# Nanobody substitutions against a K Homology domain protein

The target is a K Homology domain-containing protein from unclassified Methanosarcinales.

Target sequence: MLRVADVINAIGRGFSPENAFLLLDDESLLFDVISIAHLTPKTLKRIKGRVIGRNGRTRRVIEDVTGVKISVYGKSIGIIGYPHQAIAAHDAIEMLINGSPHSAVYSFLEKKQRAEERFFFADDKRR

Starting nanobody, numbered sequentially along the chain: QVQLVESGGGLVQAGGSLRLSCAASGRISGISMVGWFRQAPGKERESVAAISNFNGRTHYADSVKGRFTISRDNSKNTVYLQMNSLKPEDTAVYYCAALVSSGGRGGSFETYWGQGTQVTVSS

Modelled complex:
Amino acid sequence: MLRVADVINAIGRGFSPENAFLLLDDESLLFDVISIAHLTPKTLKRIKGRVIGRNGRTRRVIEDVTGVKISVYGKSIGIIGYPHQAIAAHDAIEMLINGSPHSAVYSFLEKKQRAEERFFFADDKRR
Amino acid sequence: QVQLVESGGGLVQAGGSLRLSCAASGRISGISMVGWFRQAPGKERESVAAISNFNGRTHYADSVKGRFTISRDNSKNTVYLQMNSLKPEDTAVYYCAALVSSGGRGGSFETYWGQGTQVTVSS
Repeated sequence: MLRVADVINAIGRGFSPENAFLLLDDESLLFDVISIAHLTPKTLKRIKGRVIGRNGRTRRVIEDVTGVKISVYGKSIGIIGYPHQAIAAHDAIEMLINGSPHSAVYSFLEKKQRAEERFFFADDKRR
Repeated sequence: QVQLVESGGGLVQAGGSLRLSCAASGRISGISMVGWFRQAPGKERESVAAISNFNGRTHYADSVKGRFTISRDNSKNTVYLQMNSLKPEDTAVYYCAALVSSGGRGGSFETYWGQGTQVTVSS
């Protein structure tokens, strides 16, 4: 029952029904919300633009590397993902809100992806 | 902090199938990736397959591609390796391993290993 409330809230935060319904399929998934309601309208628009990026590139990079789904809607940024993923995506988005260069955000995310690659390839077993 | 228990190993004829299971317990919320590795006598441990908890992305060694499938059942915290079209060359001890994040932002990763399960493929 509590998972249904999460689905409804996710849709209200701009997720498609398909993405929101992931919360029903997997109890391990989190729905996390970053509020940006305290920002002035001008700053809000700028921050949403930074998180989405030109042609949606920044959001797509974060989603691809971490595996989360992101919704930038209204006065919030919503995240659906496993706890470890959601923490990484949340940190990346907070970096963007705080003015970090996009290159620094991408480097942060690449560290996680490299750890997974090292785990599978022989170098991880030796190091 | 994370405990992994493998099962499903055994003796099987070439061409046969086995399904290995890796049940995870403990602080499983930090698991980033789960994988299967194998070690034949006198050889180095090698990667077989892995699945990311982030996005479900999978990796397979070339030698098992098309024959083995890794999957996950989150309700049981269990990762499976379905092994089809088994060959004598697949004979090894199979280990489950989990890559676990040990901390917050920019944190480190640790690998936890199971005890292993023997797979023997006779011709």

All structures and binding outcomes here are computed predictions, not measurements.

## CDR2 and CDR3 along the target's helices

Relative to the starting nanobody, would F54L with S101E be expected to raise or lower binding?

Result: Raise it greatly, most likely. In CDR2, F54 lies against the target's T66, H84 and K112; L54 keeps the K112 contact and adds a backbone hydrogen bond to target Q85. In CDR3, S101 has no stable partner, whereas E101 forms a salt bridge with target K112. Either change could drive the gain. This candidate becomes the template, the best design so far, on which new substitutions are made.

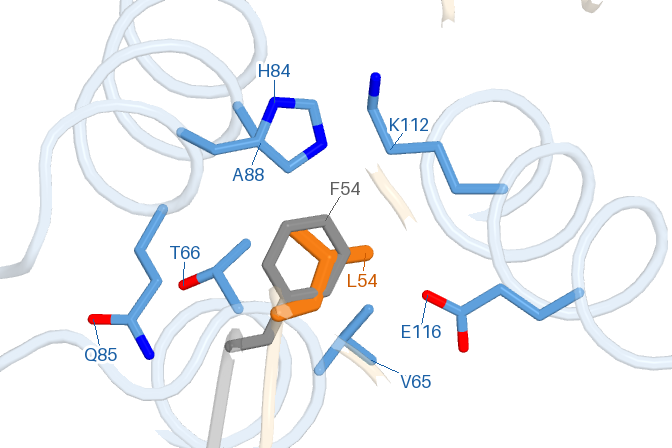
F54L beside target T66, H84, Q85 and K112, with the old side chain gray, the new one orange and target residues blue. These views use one predicted model apiece and draw its polar contacts as dashes; the text follows the consensus of the predictions, so the two can differ.

Imagine a candidate that differs from the template only by F109L and T111L in CDR3. How would its affinity compare?

Result: Much lower predicted affinity. The binder's F109 covers target K111, K112 and A115, but L109 only grazes A115. Binder L111 meets target F119 as threonine does. Binder S32 also loses its hydrogen bond to target E116. Losing the broad aromatic ring is a plausible cause, though it is not tested alone.

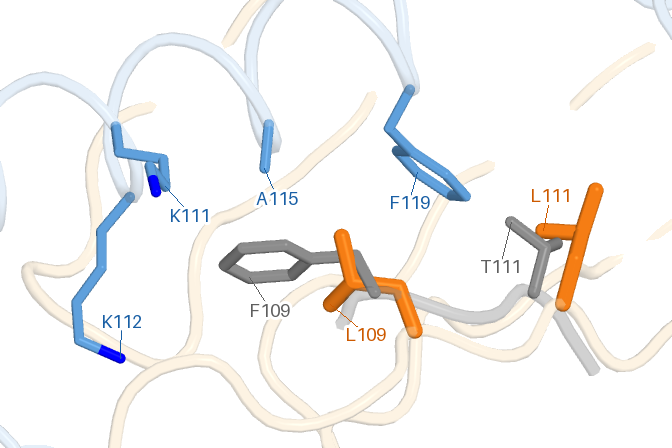
F109L and T111L with target K111, K112, A115 and F119.

Is L54S harmful or helpful?

Result: Harmful, the prediction suggests. Serine keeps the backbone hydrogen bond to target Q85 and adds a hydrogen bond to target E116, but gives up leucine's contact with target K112. Binder H59 also leaves target F121. Nonpolar contact at position 54 seems worth more than the added polar bond.

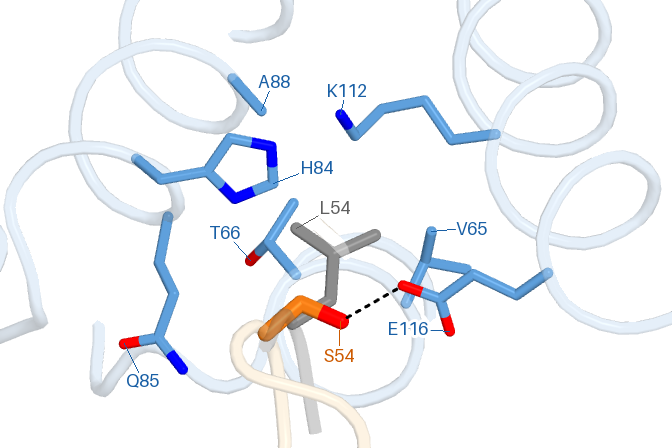
L54S among target T66, Q85, K112 and E116.

Would S52K in CDR2 be expected to raise or lower binding?

Result: Lower it sharply, most likely. Lysine replaces serine's hydrogen bond to target E116 with a salt bridge, but the nanobody settles in a different position, and its L54 loses target Q85 and K112. The charge suits the site, yet the long side chain probably does not fit. The template keeps S52.

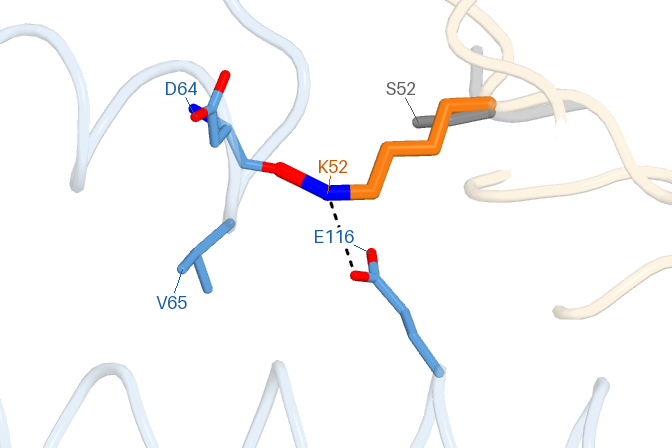
S52K near target D64, V65 and E116, with the old binder laid onto the new pose.

## The CDR3 edge and the CDR1 and CDR2 loops

Suppose the only change is G106D in CDR3. How would affinity compare?

Result: Roughly unchanged, by prediction. Glycine and aspartate both just brush target K111. No salt bridge appears, so an acid near a lysine is not enough in itself. The template keeps G106.

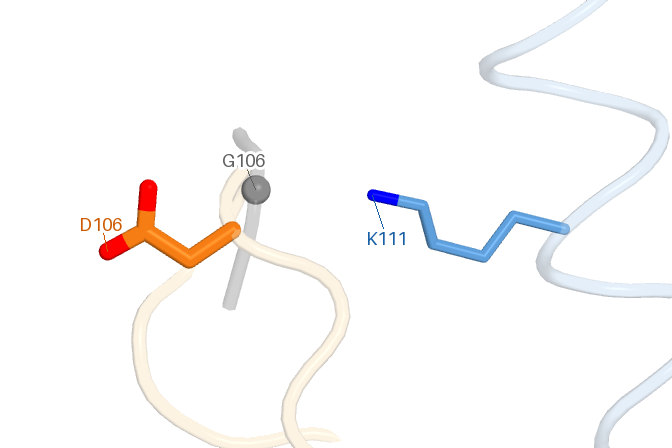
G106D beside target K111.

Is the combination of S29V, G35I, L54N and E101V harmful or helpful?

Result: Very harmful, apparently, with no reliable complex predicted. In the template, CDR1's S29 lightly touches target H84 and I87, and G35 skims target F119. Isoleucine might crowd that ring, while L54N and E101V remove the side chains that engage target K112. These explanations cannot be separated.

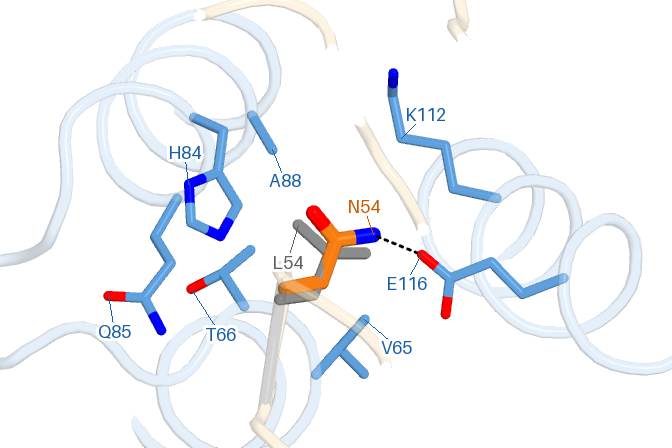
L54N with target T66, H84, Q85 and K112.

Would R105K in CDR3 be expected to raise or lower binding?

Result: Neither; it would likely leave binding about the same. Arginine rests against target D91 and M95, while lysine finds no lasting partner. Those contacts appear dispensable, but the swap offers no gain and R105 stays.

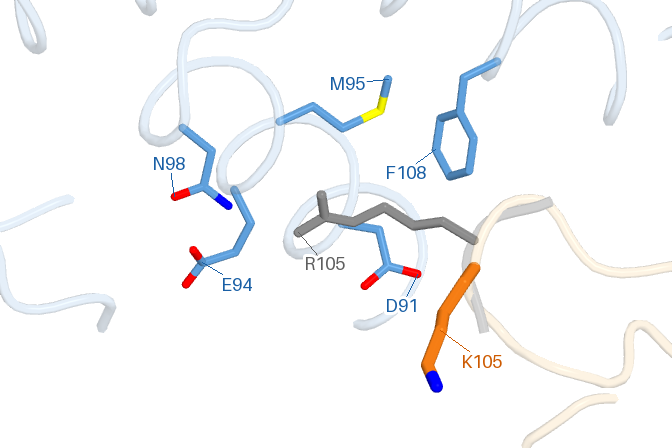
R105K near target D91, E94 and M95.

Picture the template with G35F and L54Q. How would its affinity compare?

Result: Far lower predicted affinity, and the binder cannot be placed with confidence. Phenylalanine adds bulk where glycine sits close to target F119, and glutamine puts a polar group where leucine meets target K112. Crowding at position 35 is plausible, but position 54 changes too, so the cause is uncertain.

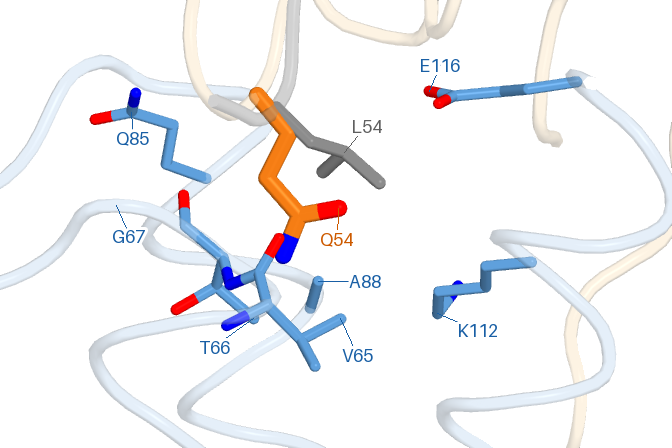
L54Q near target T66, Q85 and K112, with the variant laid onto the earlier design's pose.

## Around target F119 and the neighboring loops

Is M33A in CDR1 harmful or helpful?

Result: Helpful, according to the prediction. Alanine touches target E116 and F119 just as methionine does, and binder L54 gains contact with target T66. The shorter side chain may let the nanobody sit more snugly. A33 joins the template.

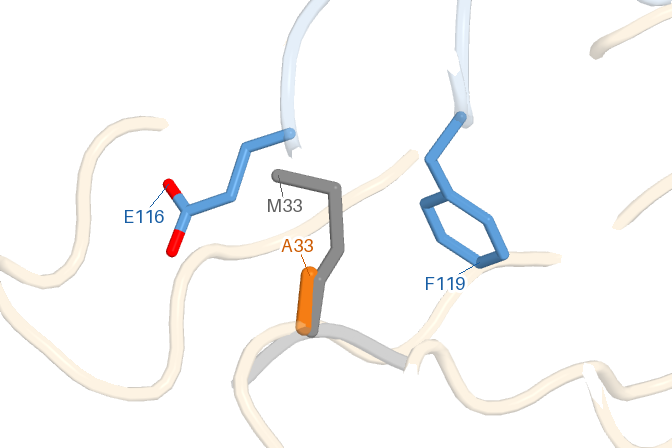
M33A against target E116 and F119.

Would S108V in CDR3 be expected to raise or lower binding?

Result: Neither, most likely. Serine and valine both lack a stable target contact, so the added nonpolar surface has nothing to cover. The template keeps S108.

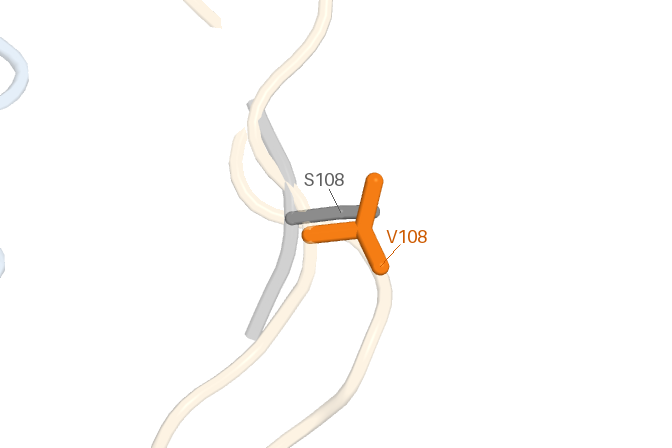
S108V, with no target residue close enough to be drawn.

Imagine a candidate with N55H in CDR2 and A97L in CDR3. How would its affinity compare?

Result: Much lower, as modelled. Binder N55 hydrogen bonds to the backbone of target D64 and leans on V65; histidine trades both for target Q113. Binder L97 reaches target F120 as well as F119, but the nanobody moves, and its A33 and F37 lose F119. The lost hydrogen bond, the added bulk or both may be responsible.

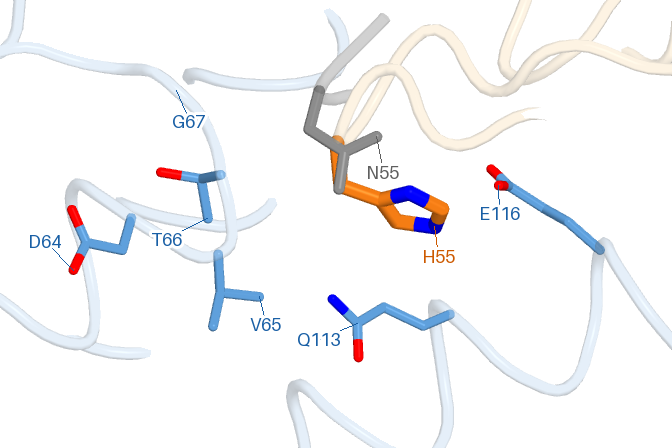
N55H near target D64, V65 and Q113.

Are V34T, N53S, R57K and G107L together harmful or helpful?

Result: Helpful, the modelling indicates. In CDR3, G107 offers a backbone hydrogen bond to target K111, whereas L107 lies across target F108, K111 and K112, though binder F109 loses K112. Binder S53 keeps the backbone hydrogen bond to target H84 but sheds asparagine's packing there. Binder positions 34 and 57 still only graze target F119 and E117, respectively. Leucine against an aromatic ring and lysine stems is an appealing explanation, but it is not isolated. All four substitutions enter the template.

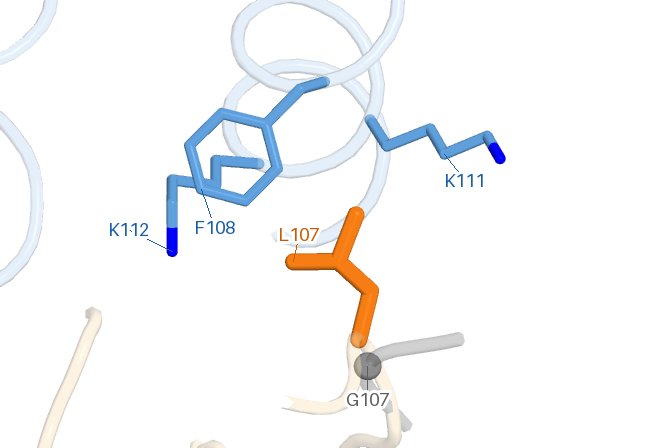
G107L against target F108, K111 and K112.

## Around target H84, V65 and E116

Would A33M, L54G, K57R and L107G together be expected to raise or lower binding?

Result: Lower it greatly, most likely. Binder G54 is left with faint contacts where leucine fits against target T66, H84, Q85 and K112, and G107 gives up the patch around target F108. Binder M33 keeps alanine's partners, R57 loses a slight touch with target E117, and S52 loses its hydrogen bond to target E116. New hydrogen bonds to target K111 and K112 do not appear to compensate, though no single substitution can be blamed.

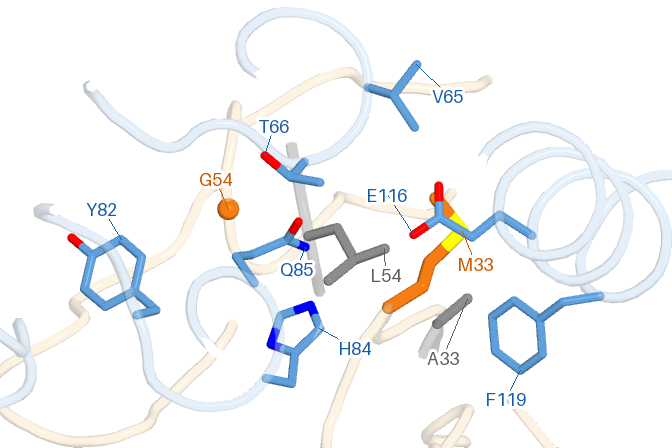
L54G and A33M with target T66, H84, Q85, E116 and F119.

Suppose the template changes only by S29F in CDR1. How would affinity compare?

Result: Comparable predicted affinity. Serine skims target H84, while phenylalanine rests on target P83. The new contact brings no evident benefit, perhaps because it lies at the rim. S29 stays.

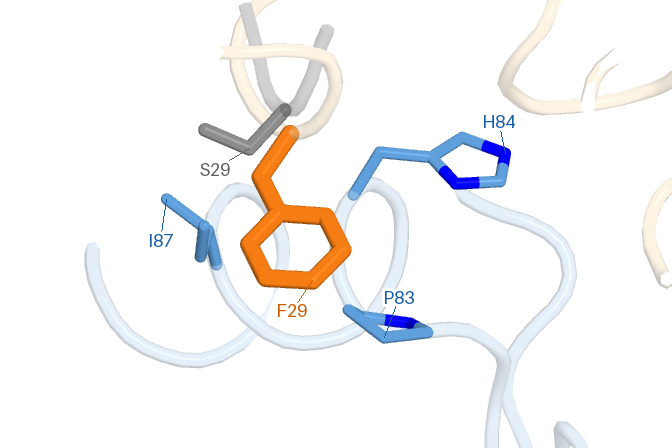
S29F near target P83, H84 and I87.

Is N55L with E101D harmful or helpful?

Result: Harmful, in the prediction. Binder L55 still touches target V65 but cannot make asparagine's hydrogen bonds to the backbone of target D64 and V65. The shorter D101 preserves the salt bridge with target K112, although binder L107 loses target F108 and contacts around target E116 rearrange. The missing hydrogen bonds are a likely cause, but aspartate may contribute.

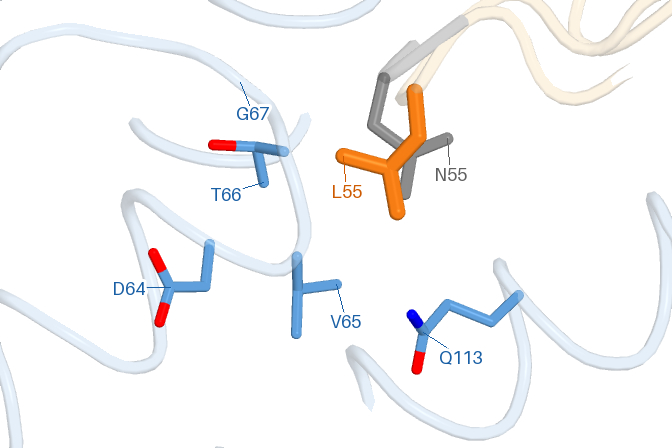
N55L beside target D64, V65 and T66.

Would S29I, S52A, L54R and F109H together be expected to raise or lower binding?

Result: Lower it substantially, most likely. Binder R54 gains a salt bridge with target E116 but loses leucine's packing against target H84, Q85 and K112. Binder A52 cannot hydrogen bond to E116, and binder S32 and A33 lose their contacts with it too. Binder I29 reaches target P83, and H109 keeps phenylalanine's contact with target A115. The salt bridge seems a poor trade for these losses, though the substitutions are only tested together.

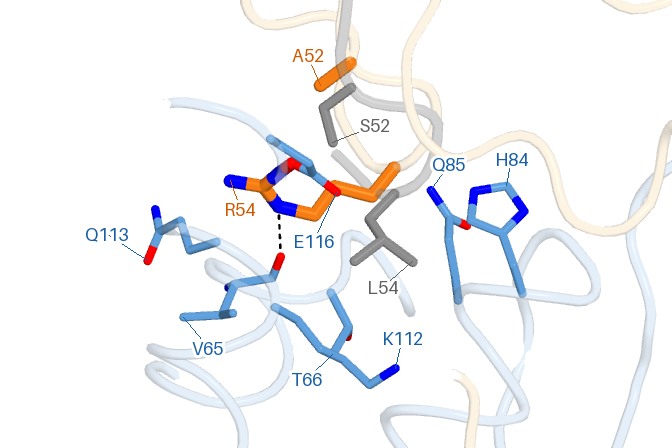
L54R and S52A with target T66, H84, Q85, K112 and E116.

## What this target wants from a binder

The best design overall carries M33A, V34T, N53S, F54L, R57K, S101E and G107L. It is predicted to bind far better than the starting nanobody, through a confidently modelled interface.

Final sequence: QVQLVESGGGLVQAGGSLRLSCAASGRISGISATGWFRQAPGKERESVAAISSLNGKTHYADSVKGRFTISRDNSKNTVYLQMNSLKPEDTAVYYCAALVESGGRGLSFETYWGQGTQVTVSS

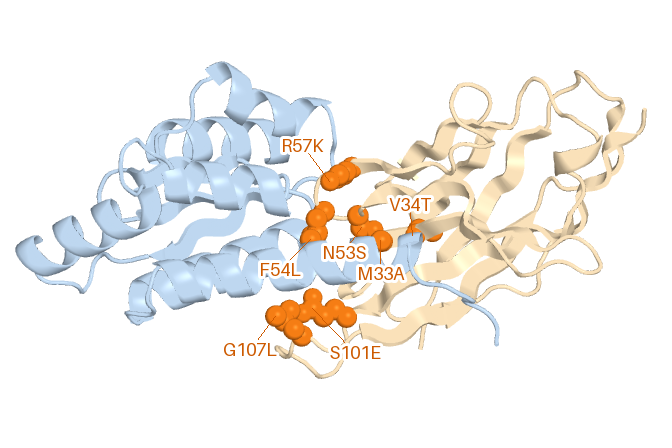
The final complex, with the target pale blue, the binder pale orange and side chains that differ from the start as orange spheres.

The predictions favor a close, largely nonpolar fit around target F119 and F120, supplied by binder A33, F37, S47, A50, H59, A97, L99 and T111. Alanine is preferred to methionine at position 33. Candidates that enlarge binder G35 or A97 fare badly, though always alongside other substitutions.

Around target K112, the favored design combines nonpolar L54 and L107 with acidic E101, and retains F109 against target A115. Small polar side chains suit the hydrogen bonding sites: binder S32 and S52 for target E116, and N55 for the backbone of target D64 and V65.

The predictions argue against reaching for target E116 with long, positively charged side chains, and against trading leucine at binder position 54 for a small or polar residue. The substitutions tested alone at binder positions 29, 105, 106 and 108 make little predicted difference.